Q: The target is a YbjN domain-containing protein from Myxococcia.

Target sequence: MSEVAPGTWVLHDSSWGGAQIVVQHTDPLVVFRCKLFDLPDLEASNEAALFRKMLQLNGSDMVQGAYALEDSAVVVVEVLQSENLDENEFLAAVDSLTLAIVEHHDVLSELLS

Starting binder: MTVEERLEAKLEEIKASPEKFEENKRKLKELMKEIFKESDDSEDLYALLNANNTLSVFEGLERSGALEAYAAQ

Backbone model:
Amino acid sequence: MSEVAPGTWVLHDSSWGGAQIVVQHTDPLVVFRCKLFDLPDLEASNEAALFRKMLQLNGSDMVQGAYALEDSAVVVVEVLQSENLDENEFLAAVDSLTLAIVEHHDVLSELLS
Amino acid sequence: MTVEERLEAKLEEIKASPEKFEENKRKLKELMKEIFKESDDSEDLYALLNANNTLSVFEGLERSGALEAYAAQ
């Protein structure tokens, strides 16, 4: 874990396939973000299919958090309260994000083509 | 009203009455489900993704007891 700015940390683990989790602490929240991929230029119908799939996964398959679009990238975002956040809750959030990425990355990236 | 404007109005209702969070969350989710069923437009689906993310933040604030303080700013 590396602090890259005040209140902002980057996490990595070799088991995450090169993925990095950015953790930002701004009271009353701690926000976890992980980028899956940059969004390429897509035809409107392909873009709609991707966004529809992200919404479907958000509604049915996410334990915590949600897929979102940030800075023209597909990210997964999880938000926790900062008050009394303990190590187990922190690690559970990390596990939830990494599980989502492992399960959904390929299906989402296949919609890019 | 556009899809984006309709969603923003519901999000503003959550901020305006944080004591009614569960009721206003339900109303927003019903609108989002309706839009999801009816729209194939990528701009509308993008607005849904933004609303979904904003609602997730409001849920976090409510769980922490901070939604009323946030809304008062």

A: All structures and outcomes here are computed predictions, untested by experiment.

Q: Does the binder edit L49F sacrifice binding strength?

A: Yes, a great deal of predicted strength is sacrificed. In the binder's third helix, L49 nestles against the target's hydrophobic F51, M54, L55 and L69. With phenylalanine there, the mutant cannot be placed reliably on the target, which suggests the rigid ring is too bulky for that patch. The starting design remains the baseline.

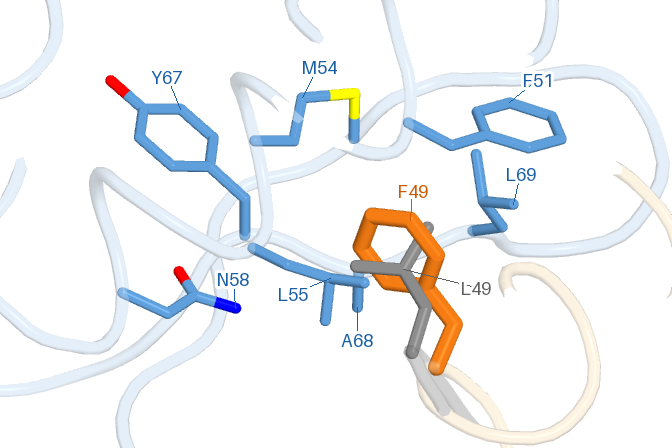
L49F near target F51, M54, L55 and L69, with the old side chain gray, the new one orange and target residues blue. Here and below, any dashes link polar atoms that lie close in one sampled model; the text follows the consensus of the predictions, so the two can differ.

Q: I wonder whether K37E makes this a weaker binder.

A: Not weaker; it is predicted to be stronger, in fact. Neither lysine nor glutamate at this second-helix position keeps in touch with the target, so contacts don't explain the gain from reversing the charge. K37E joins the baseline.

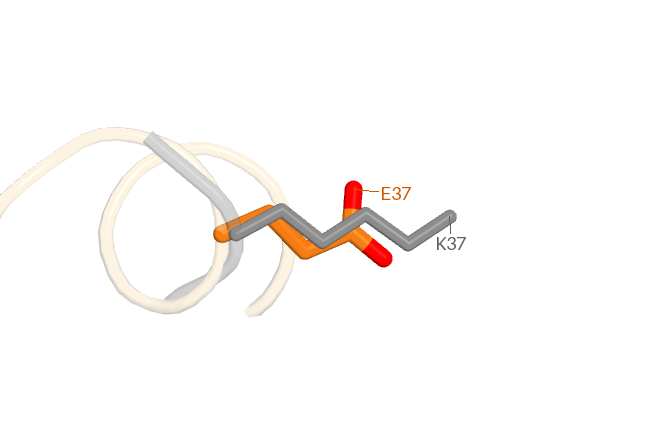
K37E, with no target residue near enough to be drawn.

Q: Is binding impaired by N52E?

A: Not at all; predicted binding is enhanced. In the third helix, N52 only grazes target N58 and A66, whereas glutamate forms a hydrogen bond with N58, probably helped by its longer reach. The mutant comes out ahead even though binder S64 loses its backbone hydrogen bond to target Q81. N52E is carried forward.

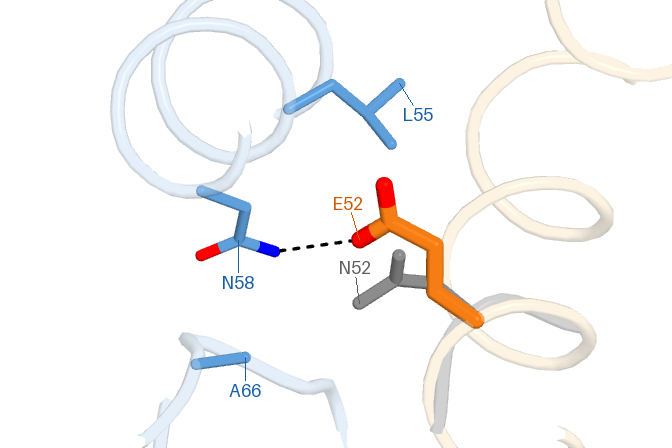
N52E beside target L55, N58 and A66.

Q: Sort the pair F36Y and G60L into one of three bins: stronger binder, weaker binder, or no change.

A: Weaker binder, by a large predicted margin. In the second helix, tyrosine keeps F36's contacts with target R52 and L55 but hydrogen-bonds to Q56 instead of resting against it. In the third, L60 presses on target L29, V79, L80 and Q81, a surface glycine hardly reaches. Binder E52 settles against target N58, while binder N53 and S64 lose their packing against target A68 and P28, respectively. Added bulk may shift the helix, but neither edit can be blamed alone, and both are dropped.

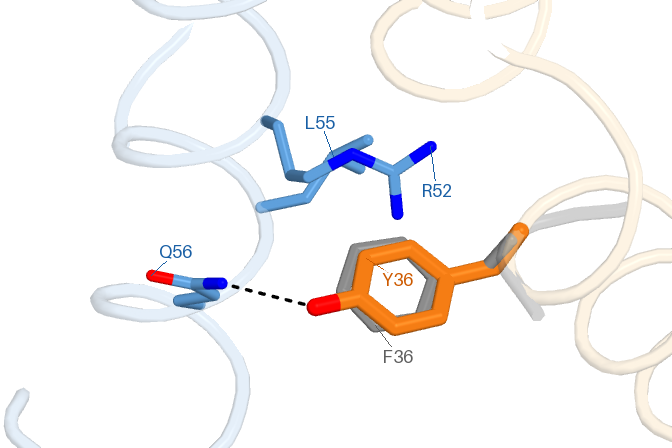
F36Y beside target R52, L55 and Q56.

Q: Does E52R cost binding strength?

A: Yes, the modelled cost is large. The binder's glutamate hydrogen-bonds to target N58, while arginine only brushes that residue, much as the original asparagine does. Of these side chains, glutamate seems to have the length and chemistry best suited to the target's amide. The baseline keeps E52.

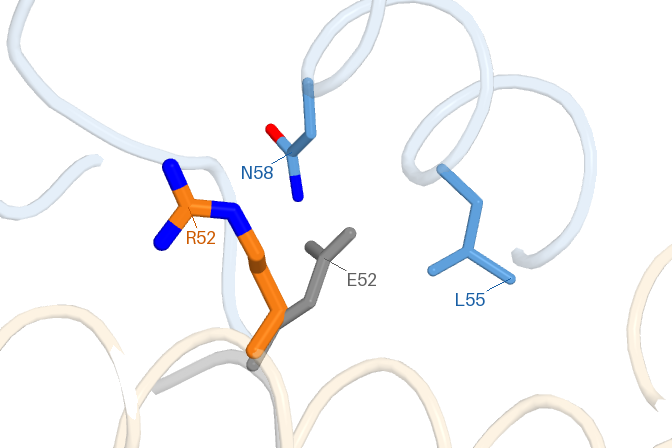
E52R beside target L55 and N58.

Q: Can you tell me if F36K makes the binder weaker?

A: Yes, it is predicted to be far weaker. Binder F36 lies against target R52, L55 and Q56, with a backbone hydrogen bond to R52. The lysine mutant has no dependable bound arrangement. A plausible reason is that it removes a hydrophobic cover from target L55 and brings a positive charge near the arginine. F36 stays.

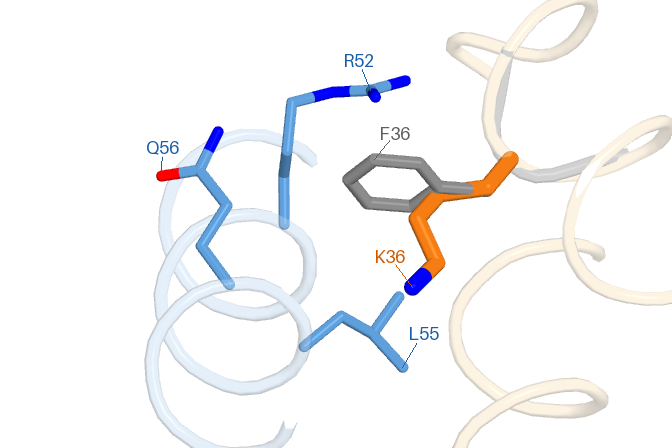
F36K with target R52, L55 and Q56.

Q: Is binding impaired by F36L?

A: No, predicted binding is roughly preserved. Leucine keeps the backbone hydrogen bond to target R52 and the contact with L55, though it gives up the ring's packing against R52 and Q56. This suggests that covering target L55 with something hydrophobic matters more than having a ring. Without a clear gain, the baseline is unchanged.

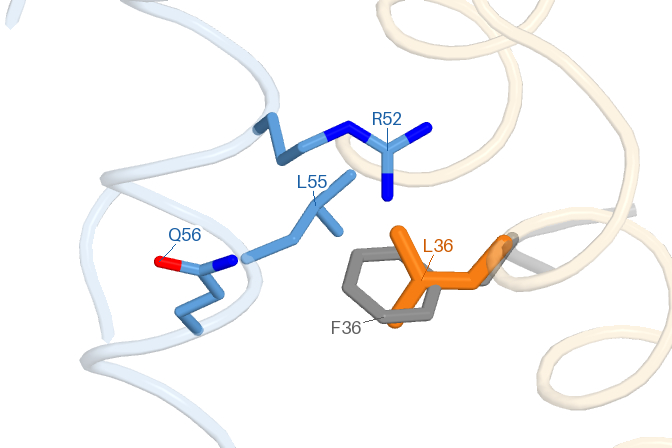
F36L with target R52, L55 and Q56.

Q: Which bin does S42A fall into: stronger, weaker, or no change?

A: No change to speak of in predicted binding. Early in the third helix, S42 hydrogen-bonds to target E47 and sits against E47, A48 and F51. Alanine loses the bond but keeps the packing, so the hydroxyl appears dispensable as long as a small side chain fits there. The baseline retains serine.

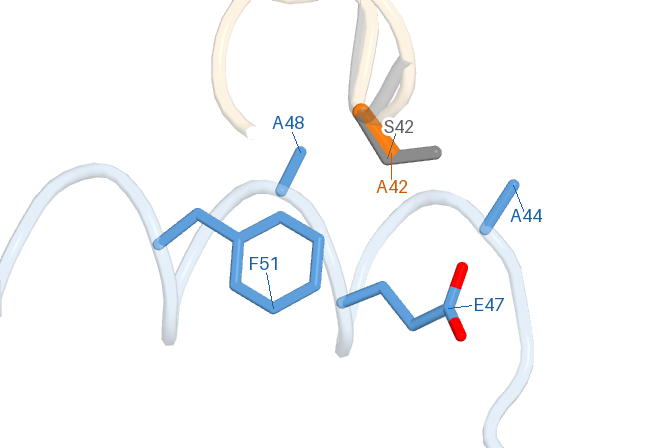
S42A among target A44, E47, A48 and F51.

Q: Does S64N sacrifice binding strength?

A: Yes, predicted strength is sacrificed. At the end of the third helix, S64 touches target P28 and hydrogen-bonds to Q81. Asparagine does the same and adds packing against Q81, so the contacts offer no clear reason for the decline. The edit is left behind.

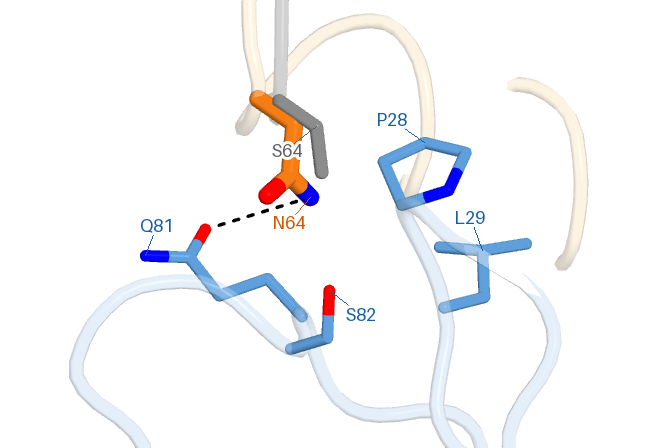
S64N near target P28, L29, Q81 and S82.

Q: I wonder if L61E weakens the hold on the target.

A: Not weaker, just about equivalent in the prediction. Third-helix L61 leans on target P28 and L29, and glutamate scarcely reaches them. Giving up that hydrophobic contact costs little, perhaps because it lies at the rim of the interface, where a charge can face water. The baseline keeps L61.

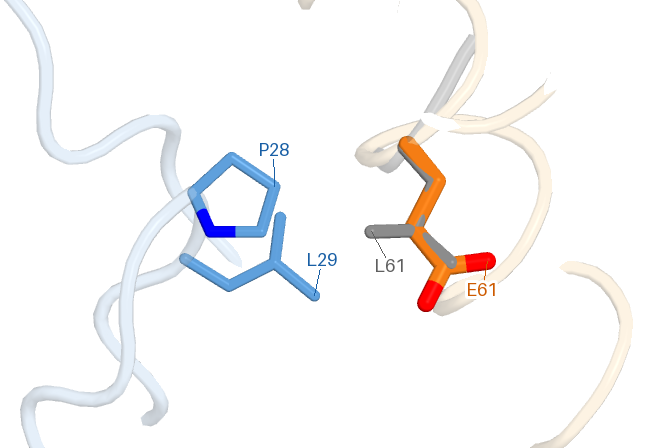
L61E beside target P28 and L29.

Q: Is binding impaired by L45V together with R63N?

A: Yes, predicted binding is severely impaired. Both sit in the third helix: L45 fits against target A48, F51, R52 and L55, while R63 touches target Q81 and makes a backbone hydrogen bond to it. No convincing complex emerges for the mutant. Valine is shorter than leucine, asparagine is shorter than arginine, and both are poorer helix formers, so either edit could be responsible. Neither is kept.

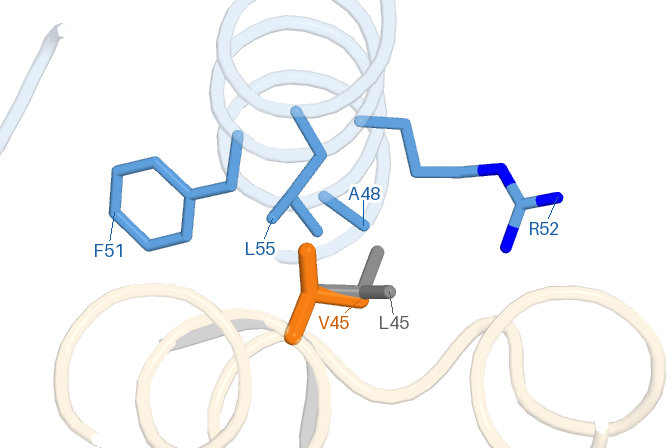
L45V among target A48, F51, R52 and L55.

Q: Sort Y46K with S56N: stronger binder, weaker binder, or no change.

A: Stronger binder, according to the prediction. In the third helix, Y46 contacts target F51 and L69, and lysine keeps only F51, presumably through the hydrocarbon part of its side chain. S56 skims target V79, and asparagine skims both V79 and A66. Elsewhere, binder N53 gains a hydrogen bond to target E70, and binder E52 packs against target N58. These gains may outweigh a new approach of like charges, binder E43 and target E47. The credit can't be divided between the edits, and both enter the baseline.

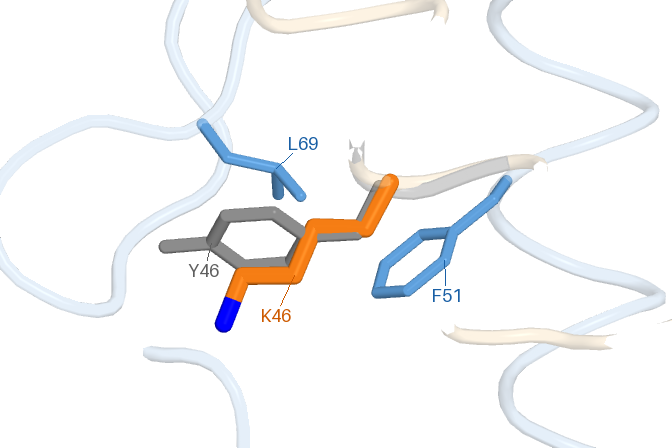
Y46K beside target F51 and L69.

Q: Do F36H and S39E together give up binding strength?

A: Yes, computed strength falls. Histidine keeps the backbone hydrogen bond to target R52 and the contact with L55, but loses packing against R52 and Q56. Binder loop position 39 keeps its own backbone bond to target R52, while binder R63 loses its backbone bond to target Q81. Leucine at 36 makes the same contacts as histidine without penalty, so the cause might be histidine's polarity, the new glutamate, or both. The pair is dropped.

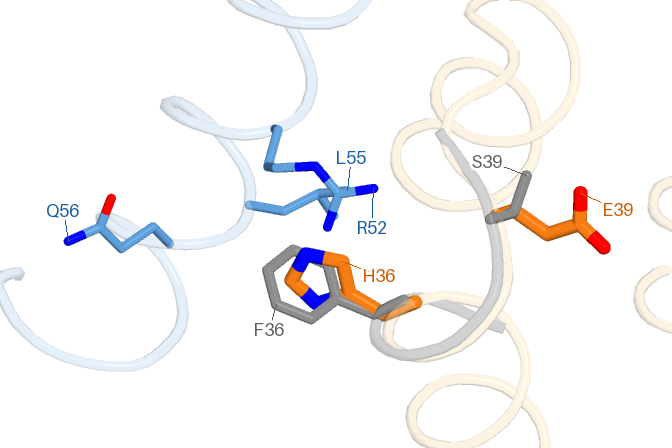
F36H and S39E near target R52, L55 and Q56.

Q: Might F36M make this a weaker binder?

A: Not weaker; it is expected to be about equivalent. Methionine reproduces the ring's contacts with target R52, L55 and Q56, backbone hydrogen bond included. Like leucine, it supports the idea that this position needs a sizeable nonpolar side chain, with some freedom in shape. The baseline still has F36.

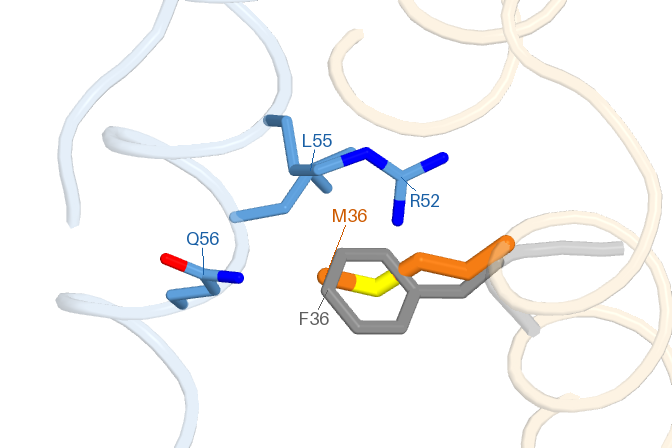
F36M with target R52, L55 and Q56.

Q: Is binding impaired by N56W?

A: Yes, modelled binding is heavily impaired. Binder N56 makes only glancing contact with target A66 and V79, while tryptophan spreads over target G65, A66, V77, E78 and V79. Meanwhile, the hydrogen bond from binder N53 to target E70 disappears. The large ring may prop the helix out of position despite touching more of the target. N56 stays.

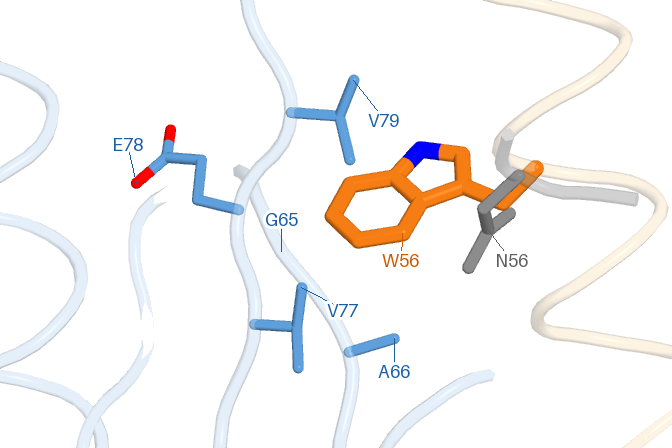
N56W near target G65, A66, V77, E78 and V79.

Q: Where does A66V belong: stronger, weaker, or no change?

A: Weaker, as predicted against the baseline. The binder's A66, in its fourth helix, rests on target P28, and so does valine, but binder N53 again loses its hydrogen bond to target E70. The local contact doesn't explain that distant loss, though a branched side chain might nudge the helices. Alanine is retained.

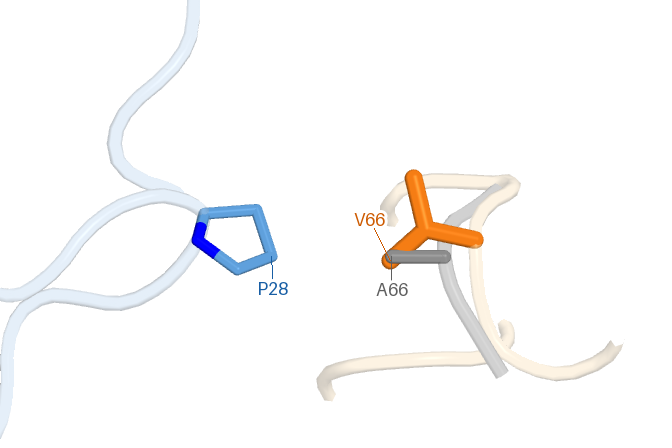
Binder edit A66V beside target P28.

Q: Does combining N50W and S64W sacrifice strength?

A: Yes, predicted strength drops. In the third helix, N50 just reaches target L69, and W50 has no lasting contact. W64 trades serine's contact with target P28 for L29, V79, L80 and Q81. Binder N53 loses its hold on target A68 and E70, and binder L61 comes off target P28. Bulk again seems to disturb existing contacts, although the edits' effects can't be separated. Neither is carried forward.

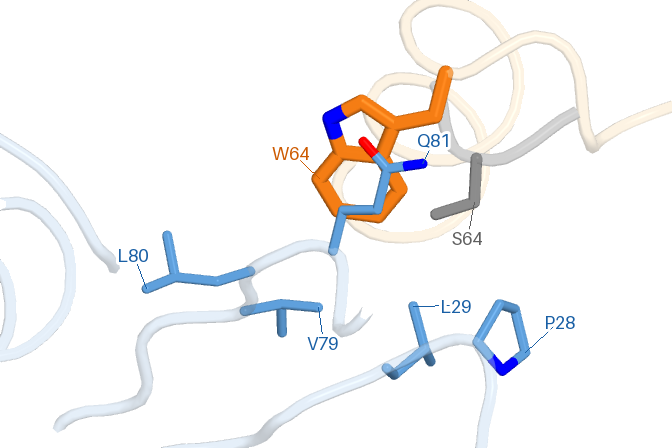
S64W near target P28, L29, V79, L80 and Q81.

Q: I wonder whether L45F makes for a weaker binder.

A: Not weaker, just about equal in predicted strength. Phenylalanine meets the same target residues as leucine: A48, F51, R52 and L55. Binder F36 loses its backbone hydrogen bond to target R52, and binder S42 its contact with target F51, so the ring seems to fit with some adjustment around it. The baseline keeps L45.

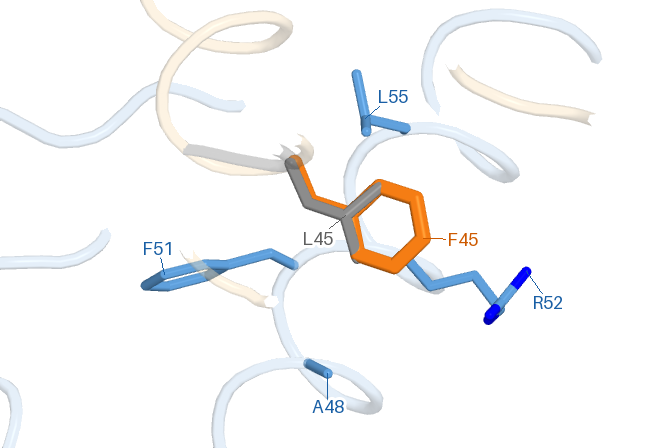
L45F among target A48, F51, R52 and L55.

Q: Which design comes out best overall?

A: The one carrying K37E, Y46K, N52E and S56N. It is predicted to bind far better than the starting design, and its interface is modelled with confidence.

Final binder: MTVEERLEAKLEEIKASPEKFEENKRKLKELMKEIFEESDDSEDLKALLNAENTLNVFEGLERSGALEAYAAQ

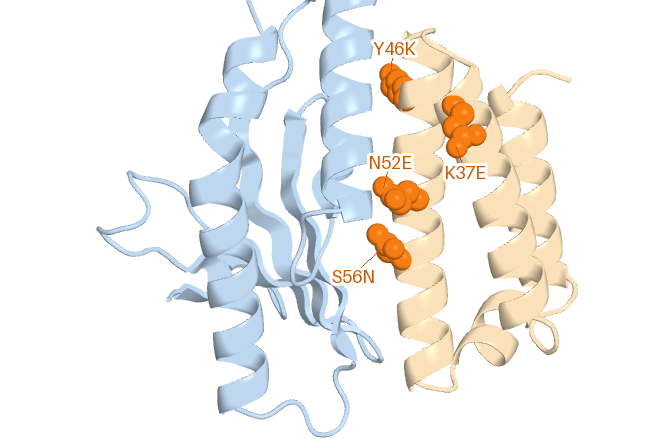
The final complex, with the target pale blue, the binder pale orange and side chains that differ from the start as orange spheres.

Q: What does this target want from a binder?

A: The predictions favor hydrophobic cover for target F51, M54, L55 and L69, supplied by binder positions 36, 45, 48 and 49. Position 36 accepts phenylalanine, leucine or methionine, and 45 accepts leucine or phenylalanine, but 49 does far better with leucine than with phenylalanine. Binder L48 is never varied.

Around that core, they favor glutamate at binder 52, hydrogen-bonding to target N58, along with glutamate at 37 and the pair K46 and N56. The best design also holds target R52 through backbone hydrogen bonds from binder F36 and S39 and a salt bridge from binder D40, and links binder N53 to target E70. The binder's S42 hydroxyl and L61 packing look optional.

They argue against positive charge at binder 36 or 52, tryptophan at 56, and enlarging the small residues at 64 and 66. The same caution may apply to enlarging 60 or shortening 45, though those edits appear only in pairs. Near target V79 and Q81, extra contact repeatedly comes with weaker predicted binding, so modest side chains are the safer choice there.